User: The target is a death-on-curing family toxin from a type II toxin-antitoxin system of a Trueperaceae bacterium: MAGSERLPGRADHPGAPGVRDPGALDAALARPFAAFGGHEGFPSLPEKAAALLHGLVAAHAFVDGNKRVGLAATLVWLEVNGRGLALDAEHRYQLTMRVADGSLGMSGLTDLLRDVIA

The starting design is a 67-residue minibinder: MSIEDIIKKALKQLSGEVKDDKEMERIIKIILEEFFIWGDDDDGEEDDEEVLEELIEVLRFIISFRV

Where do they meet?

Expert: Binder helices 2 and 3 cover a largely hydrophobic surface around target V69, A72, A73, L75 and V76, bordered by the charged R68, E79 and R92. The binder's tail reaches target F33 and W77. All structures and effects of replacements here are computed rather than measured. Each mutant is compared with the incumbent, the best design so far.

User: What happens to affinity with I30V and V58R?

Expert: Predicted affinity falls. On helix 2, the smaller V30 keeps target L75 but loses V76 and E79. On helix 3, R58 forms a salt bridge with target D26 but leaves F62 and V69, perhaps a poor trade for hydrophobic packing.

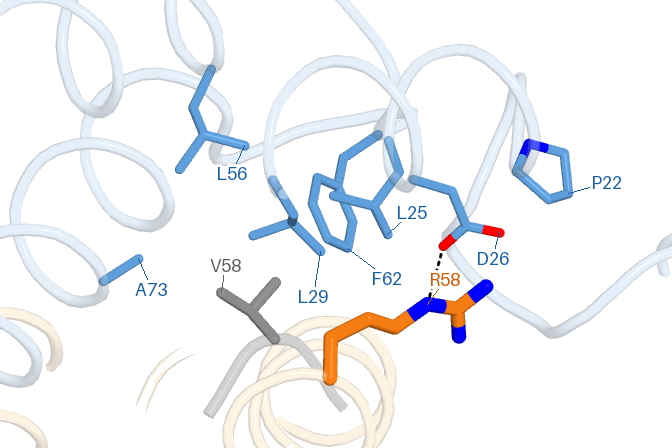
V58R near target L25, D26 and L29, with the old side chain gray, the new one orange and target residues blue. The close-ups each come from a single predicted structure, whose polar contacts are dashed; some don't hold up in repeat predictions, and the text doesn't count them.

User: Are R26Y and I27L favourable for binding?

Expert: No, they are predicted to be unfavourable. Y26 still lies against target E79 but cannot form arginine's salt bridge. L27 reaches beyond target V76 to E79 and V80, while binder I30 and I63 lose V76.

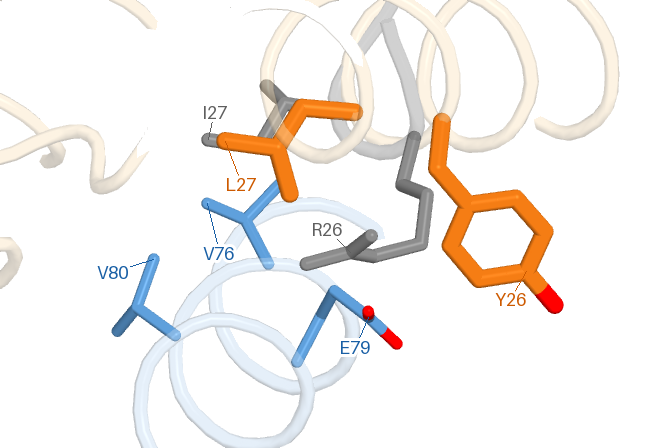
R26Y and I27L beside target V76, E79 and V80.

User: Would you expect E34A with F65Y to loosen the hold?

Expert: No, the modelled hold is about the same. A34 gives up target L75 and the R92 salt bridge for A72, so that bridge may be dispensable. In the tail, Y65 keeps target F33 and the backbone hydrogen bond to W77, adding another to N81.

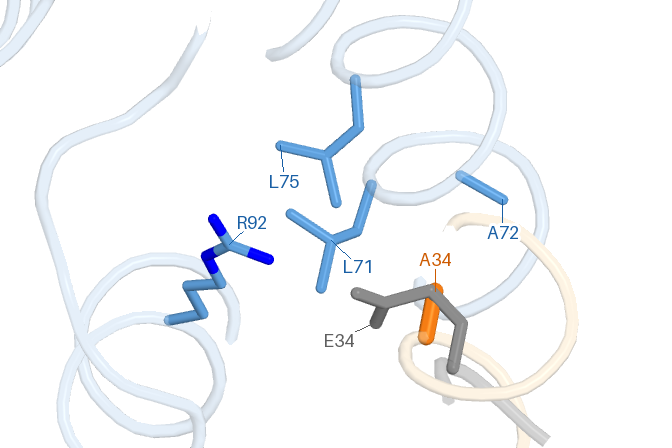
E34A among target L71, A72, L75 and R92.

User: Where does the E34L, V51F mutant stand?

Expert: Roughly level with the incumbent in predicted binding. L34 trades target L75 and R92 for R68, L71 and A72. F51 moves from target R68 to V69, and binder D48 loses its R68 salt bridge. Gains and losses may cancel.

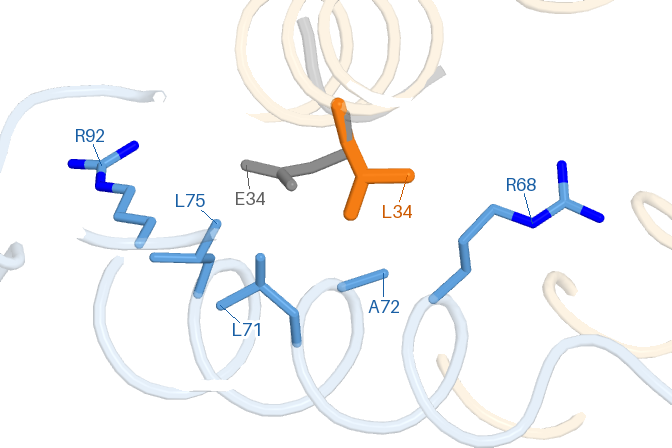
E34L among target R68, L71, A72, L75 and R92.

User: Would R26M with L59F hurt the grip?

Expert: Yes, they are expected to weaken it. M26 touches target E79 without the charge for a salt bridge. F59 adds target A72 to A73 and V76, but binder L55 loses A73, possibly crowded by the ring.

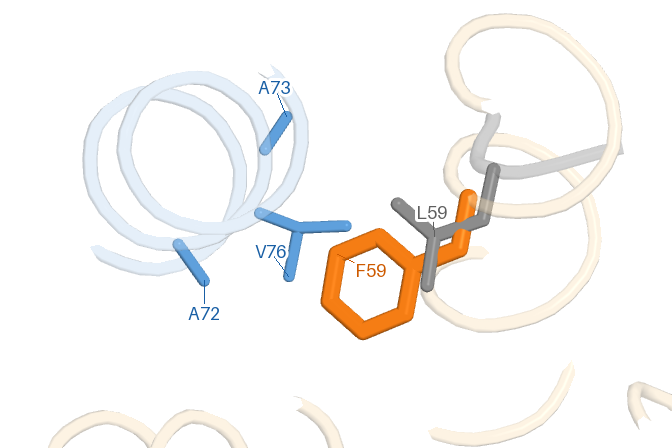
L59F facing target A72, A73 and V76.

User: How does affinity respond to W38A and V58F?

Expert: Computed affinity drops, and the binder shifts position. Tryptophan spans target K67, R68, Y93 and T96, whereas A38 makes no lasting contact. F58 keeps target L29 but exchanges F62 and V69 for L25 and A73. Either replacement could be responsible.

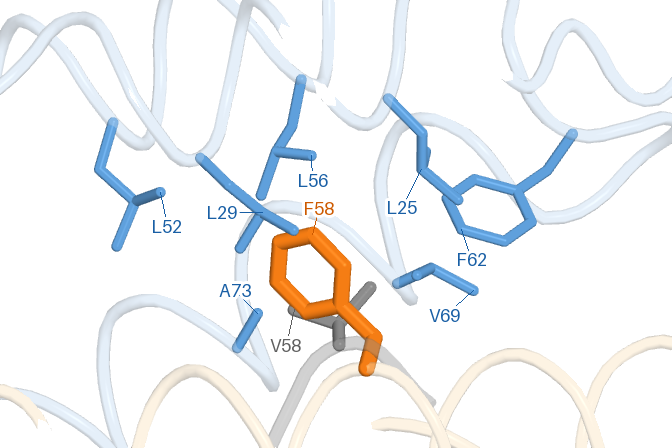
V58F among target L25, L29, F62, V69 and A73.

User: Is L55F with R66M a favourable change?

Expert: No, it is predicted to be strongly unfavourable. F55 meets the same target V69, A72 and A73, but binder L59, I62 and I63 each lose a contact, as though the ring props helix 3 away. M66 touches target V80 but loses arginine's hydrogen bond to its backbone.

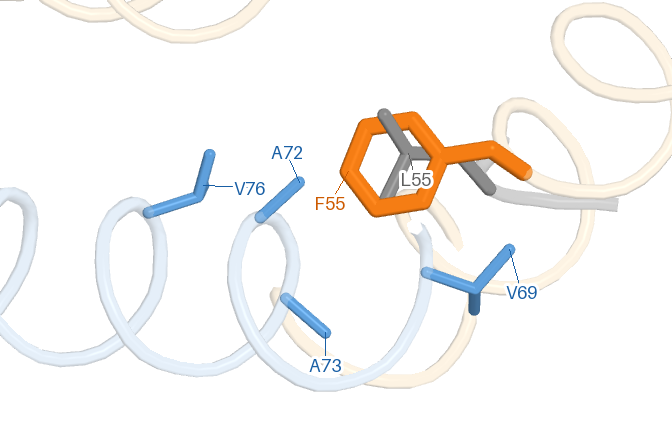
L55F facing target V69, A72, A73 and V76.

User: Should I30S with I37M loosen the hold?

Expert: Yes, it loosens in the prediction. The small, polar S30 abandons target L75 and V76 and only grazes E79. M37 reaches target A89 where isoleucine had no stable partner, apparently too little compensation.

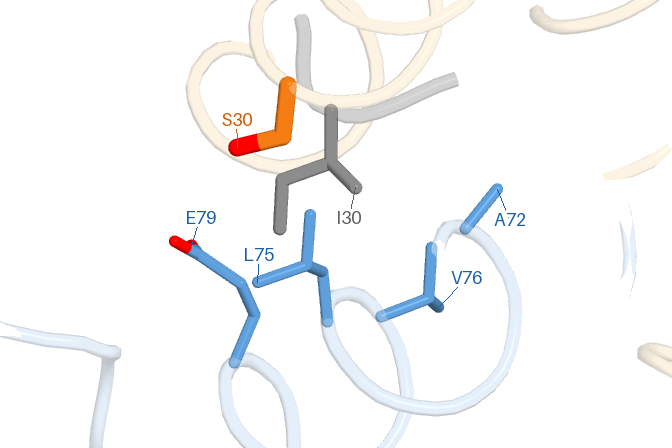
I30S near target L75, V76 and E79.

User: How does the E50Q, I62G mutant compare?

Expert: Its predicted binding trails the incumbent's. Q50 only brushes target P17 and G18, where glutamate rested on P17. Isoleucine 62 fits among target L52, A73 and W77, while G62 scarcely reaches W77. Glycine probably leaves a cavity and may destabilise helix 3.

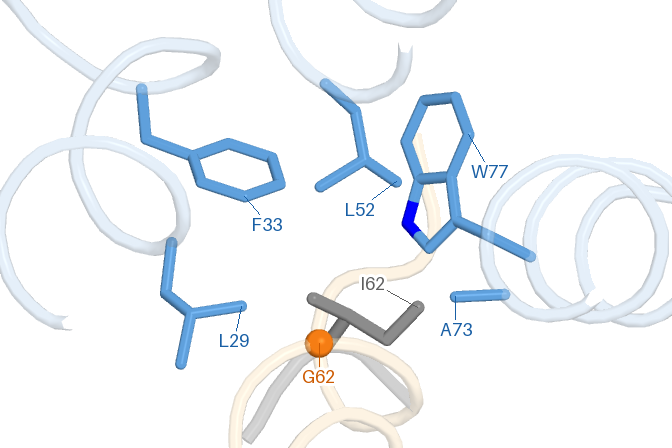
I62G near target L52, A73 and W77.

User: Do D47R and F65E weaken the grip?

Expert: No, computed binding holds about steady. Loop position 47 has no stable target contact with either charge. E65 preserves the contact with target F33 and the backbone hydrogen bond to W77, suggesting that a ring is unnecessary there.

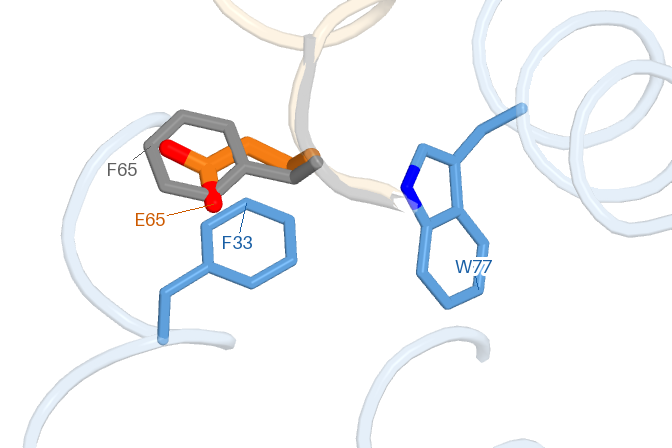
F65E beside target F33 and W77.

User: What do E23R and F65A do to affinity?

Expert: Predicted affinity declines. On helix 2, R23 keeps target V80, hydrogen-bonds to its backbone and pairs with E79. A65, however, loses both target F33 and W77, so alanine may be too short to anchor the tail.

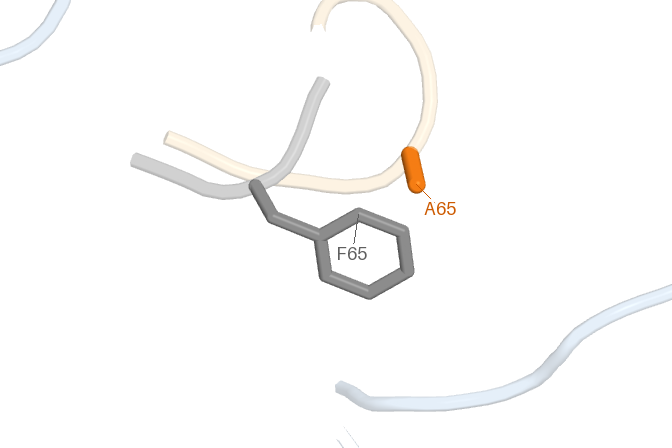
F65A, with the old binder laid onto the new pose and no target residue close enough to draw.

User: Are I27K and L55A favourable?

Expert: They are about neutral in the prediction, though the binder repositions. K27 leaves target V76 for a salt bridge with E79, which binder R26 loses. A55 keeps target V69 but drops A72 and A73. New packing by binder M24 and I28 may compensate.

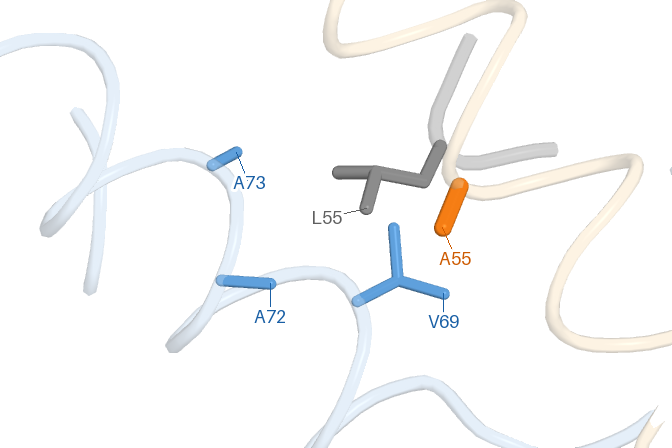
L55A facing target V69, A72 and A73.

User: Would you expect D41K with E54N to loosen the hold?

Expert: No, the modelled hold tightens, and this mutant becomes the incumbent. Position 41 on helix 2, previously without a steady partner, now forms a salt bridge with target E90 and rests on Y93. N54 keeps target F62 and removes a negative charge near D64. Binder E46 also engages target R68 and the G65 backbone. Better charge matching is plausible, but neither replacement is isolated.

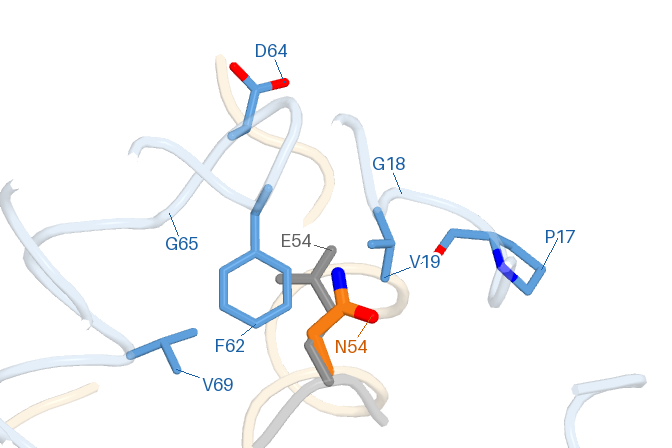
E54N near target G18, F62 and D64.

User: Where does the I27L, W38F mutant stand?

Expert: Behind the new incumbent in predicted binding. L27 again adds target E79 and V80 while binder I30 loses V76. F38 retains target K67, R68, L71, Y93 and T96, though with a smaller ring. The contacts don't clearly explain the decline.

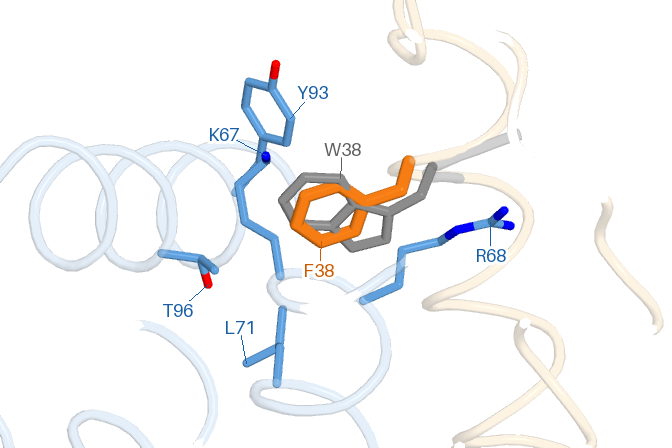
W38F among target K67, R68, L71, Y93 and T96.

User: Would E34V with G44A hurt the grip?

Expert: No, it is expected to stay much the same. V34 keeps target L71 and A72, gains R68, and gives up L75 and the R92 salt bridge. Loop position 44 has no lasting target contact either way. Binder N54 gains a hydrogen bond to the target D64 backbone.

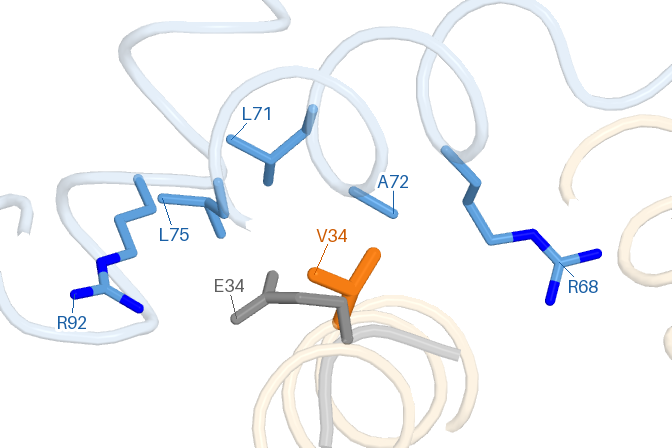
E34V among target R68, L71, A72, L75 and R92.

User: What happens to affinity with I30F and E53K?

Expert: Predicted affinity falls sharply. F30 meets the same target L75, V76 and E79, and position 53 on helix 3 stays off the target, so the contacts offer no explanation. The ring may fit poorly, or the charge reversal may disturb the binder.

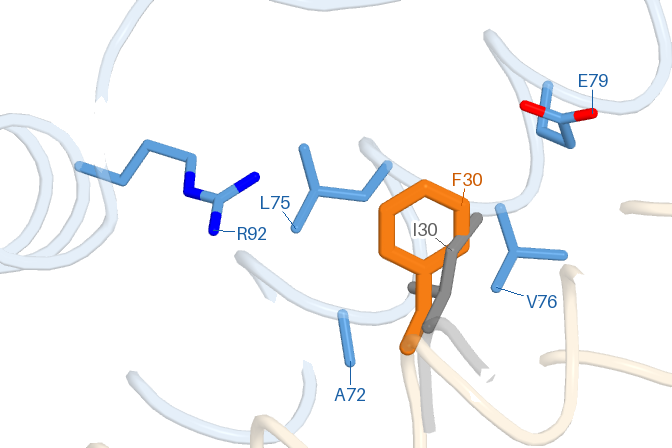
I30F facing target L75, V76 and E79.

User: Is E34V with F65N favourable?

Expert: Yes, it is predicted to be, and both replacements join the incumbent. V34 again settles on target R68, L71 and A72, and binder N54 again bonds to the D64 backbone. N65 keeps target F33 and the backbone bond to W77. Since E34V was neutral alongside G44A, N65 may contribute, but its unchanged contacts don't show how.

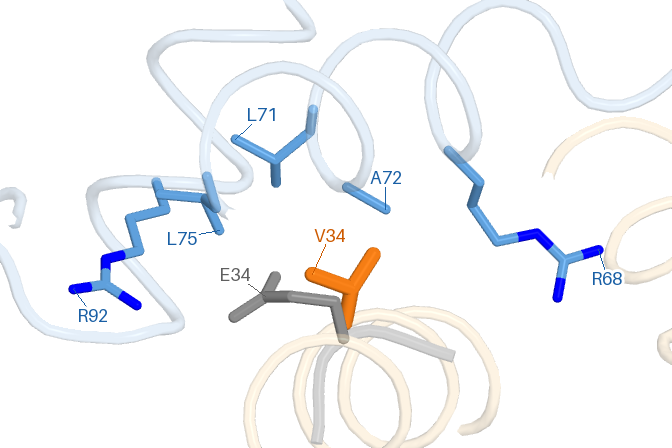
E34V, here paired with F65N, among target R68, L71, A72, L75 and R92.

User: Should W38F with V51L loosen the hold?

Expert: Yes, the computed hold is looser. F38 loses target L71, and L51 keeps G65 and R68 but loses D64. The salt bridge from binder K41 to target E90 also disappears, suggesting this end of helix 2 sits less well.

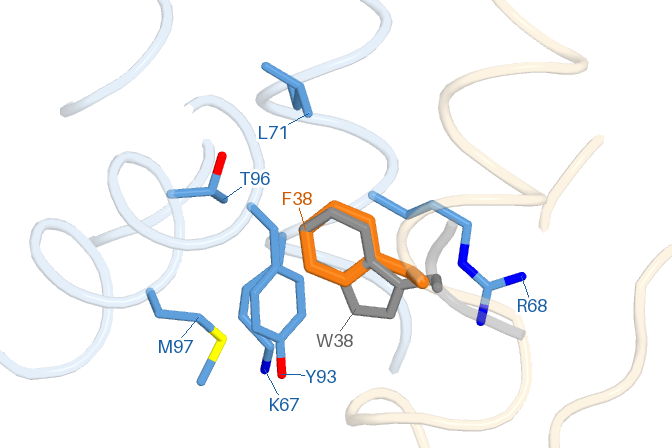
W38F among target K67, R68, L71, Y93 and T96.

User: How does the W38F, V58A mutant compare?

Expert: It is behind the incumbent in predicted binding. F38 again misses target L71. Valine 58 rests on target L25 and L29, whereas A58 only skims L29, V69 and A73. Both smaller side chains probably underfill their sites.

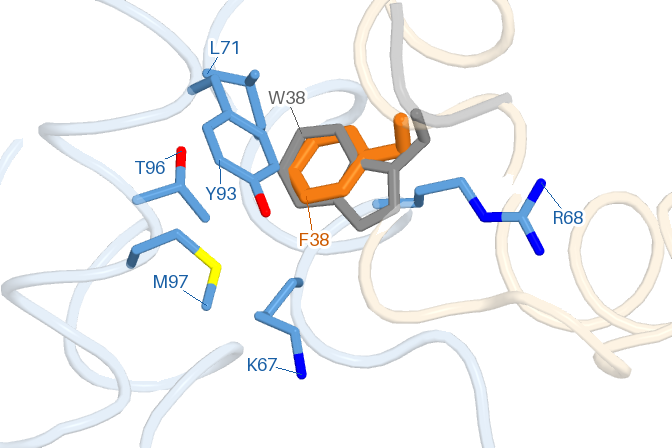
W38F near target R68, L71, Y93 and M97.

User: Which design is best overall?

Expert: The one carrying E34V, D41K, E54N and F65N. It has a confidently modelled interface and is predicted to bind far better than the start: MSIEDIIKKALKQLSGEVKDDKEMERIIKIILEVFFIWGDKDDGEEDDEEVLENLIEVLRFIISNRV

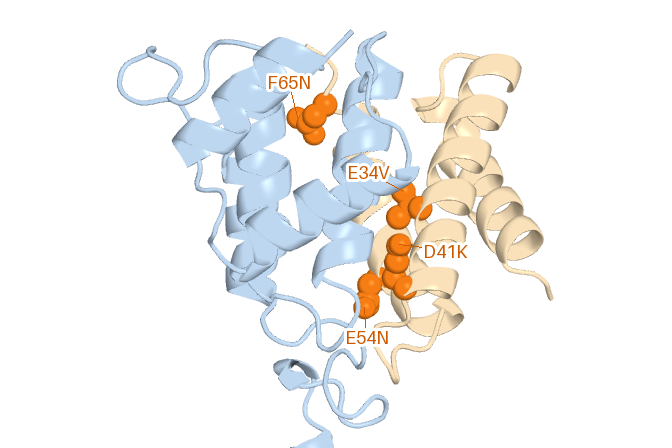
The final complex, with the target pale blue, the binder pale orange and the changed side chains as orange spheres.

User: What does this target want from a binder?

Expert: The predictions favour a close-fitting hydrophobic core, though paired replacements make each position's role an inference. On helix 2, they favour I30 over target L75 and W38 among target K67, R68, L71, Y93 and T96. On helix 3, they favour V58 against target L25 and L29, and I62 among target L52, A73, V76 and W77. Binder L55 covers target V69, A72 and A73, although alanine is tolerated in a shifted pose.

Around that core, the preferred design pairs binder R26 with target E79, K41 with E90, and E46 and D48 with R68. It has neutral N54 near target D64 and small, hydrophobic V34 against target L71 and A72. In the tail, binder R66 bonds to the target V80 backbone, and position 65 seems to need enough length to reach target F33, with asparagine in the best design.

The predictions argue against phenylalanine at binder 30, 55, 58 or 59, smaller side chains at 30, 38, 58, 62 or, down to alanine, 65, and arginine at 58. Mutants with leucine at 27 or an uncharged residue at 26 also fare worse. An added contact alone is no assurance of tighter predicted binding.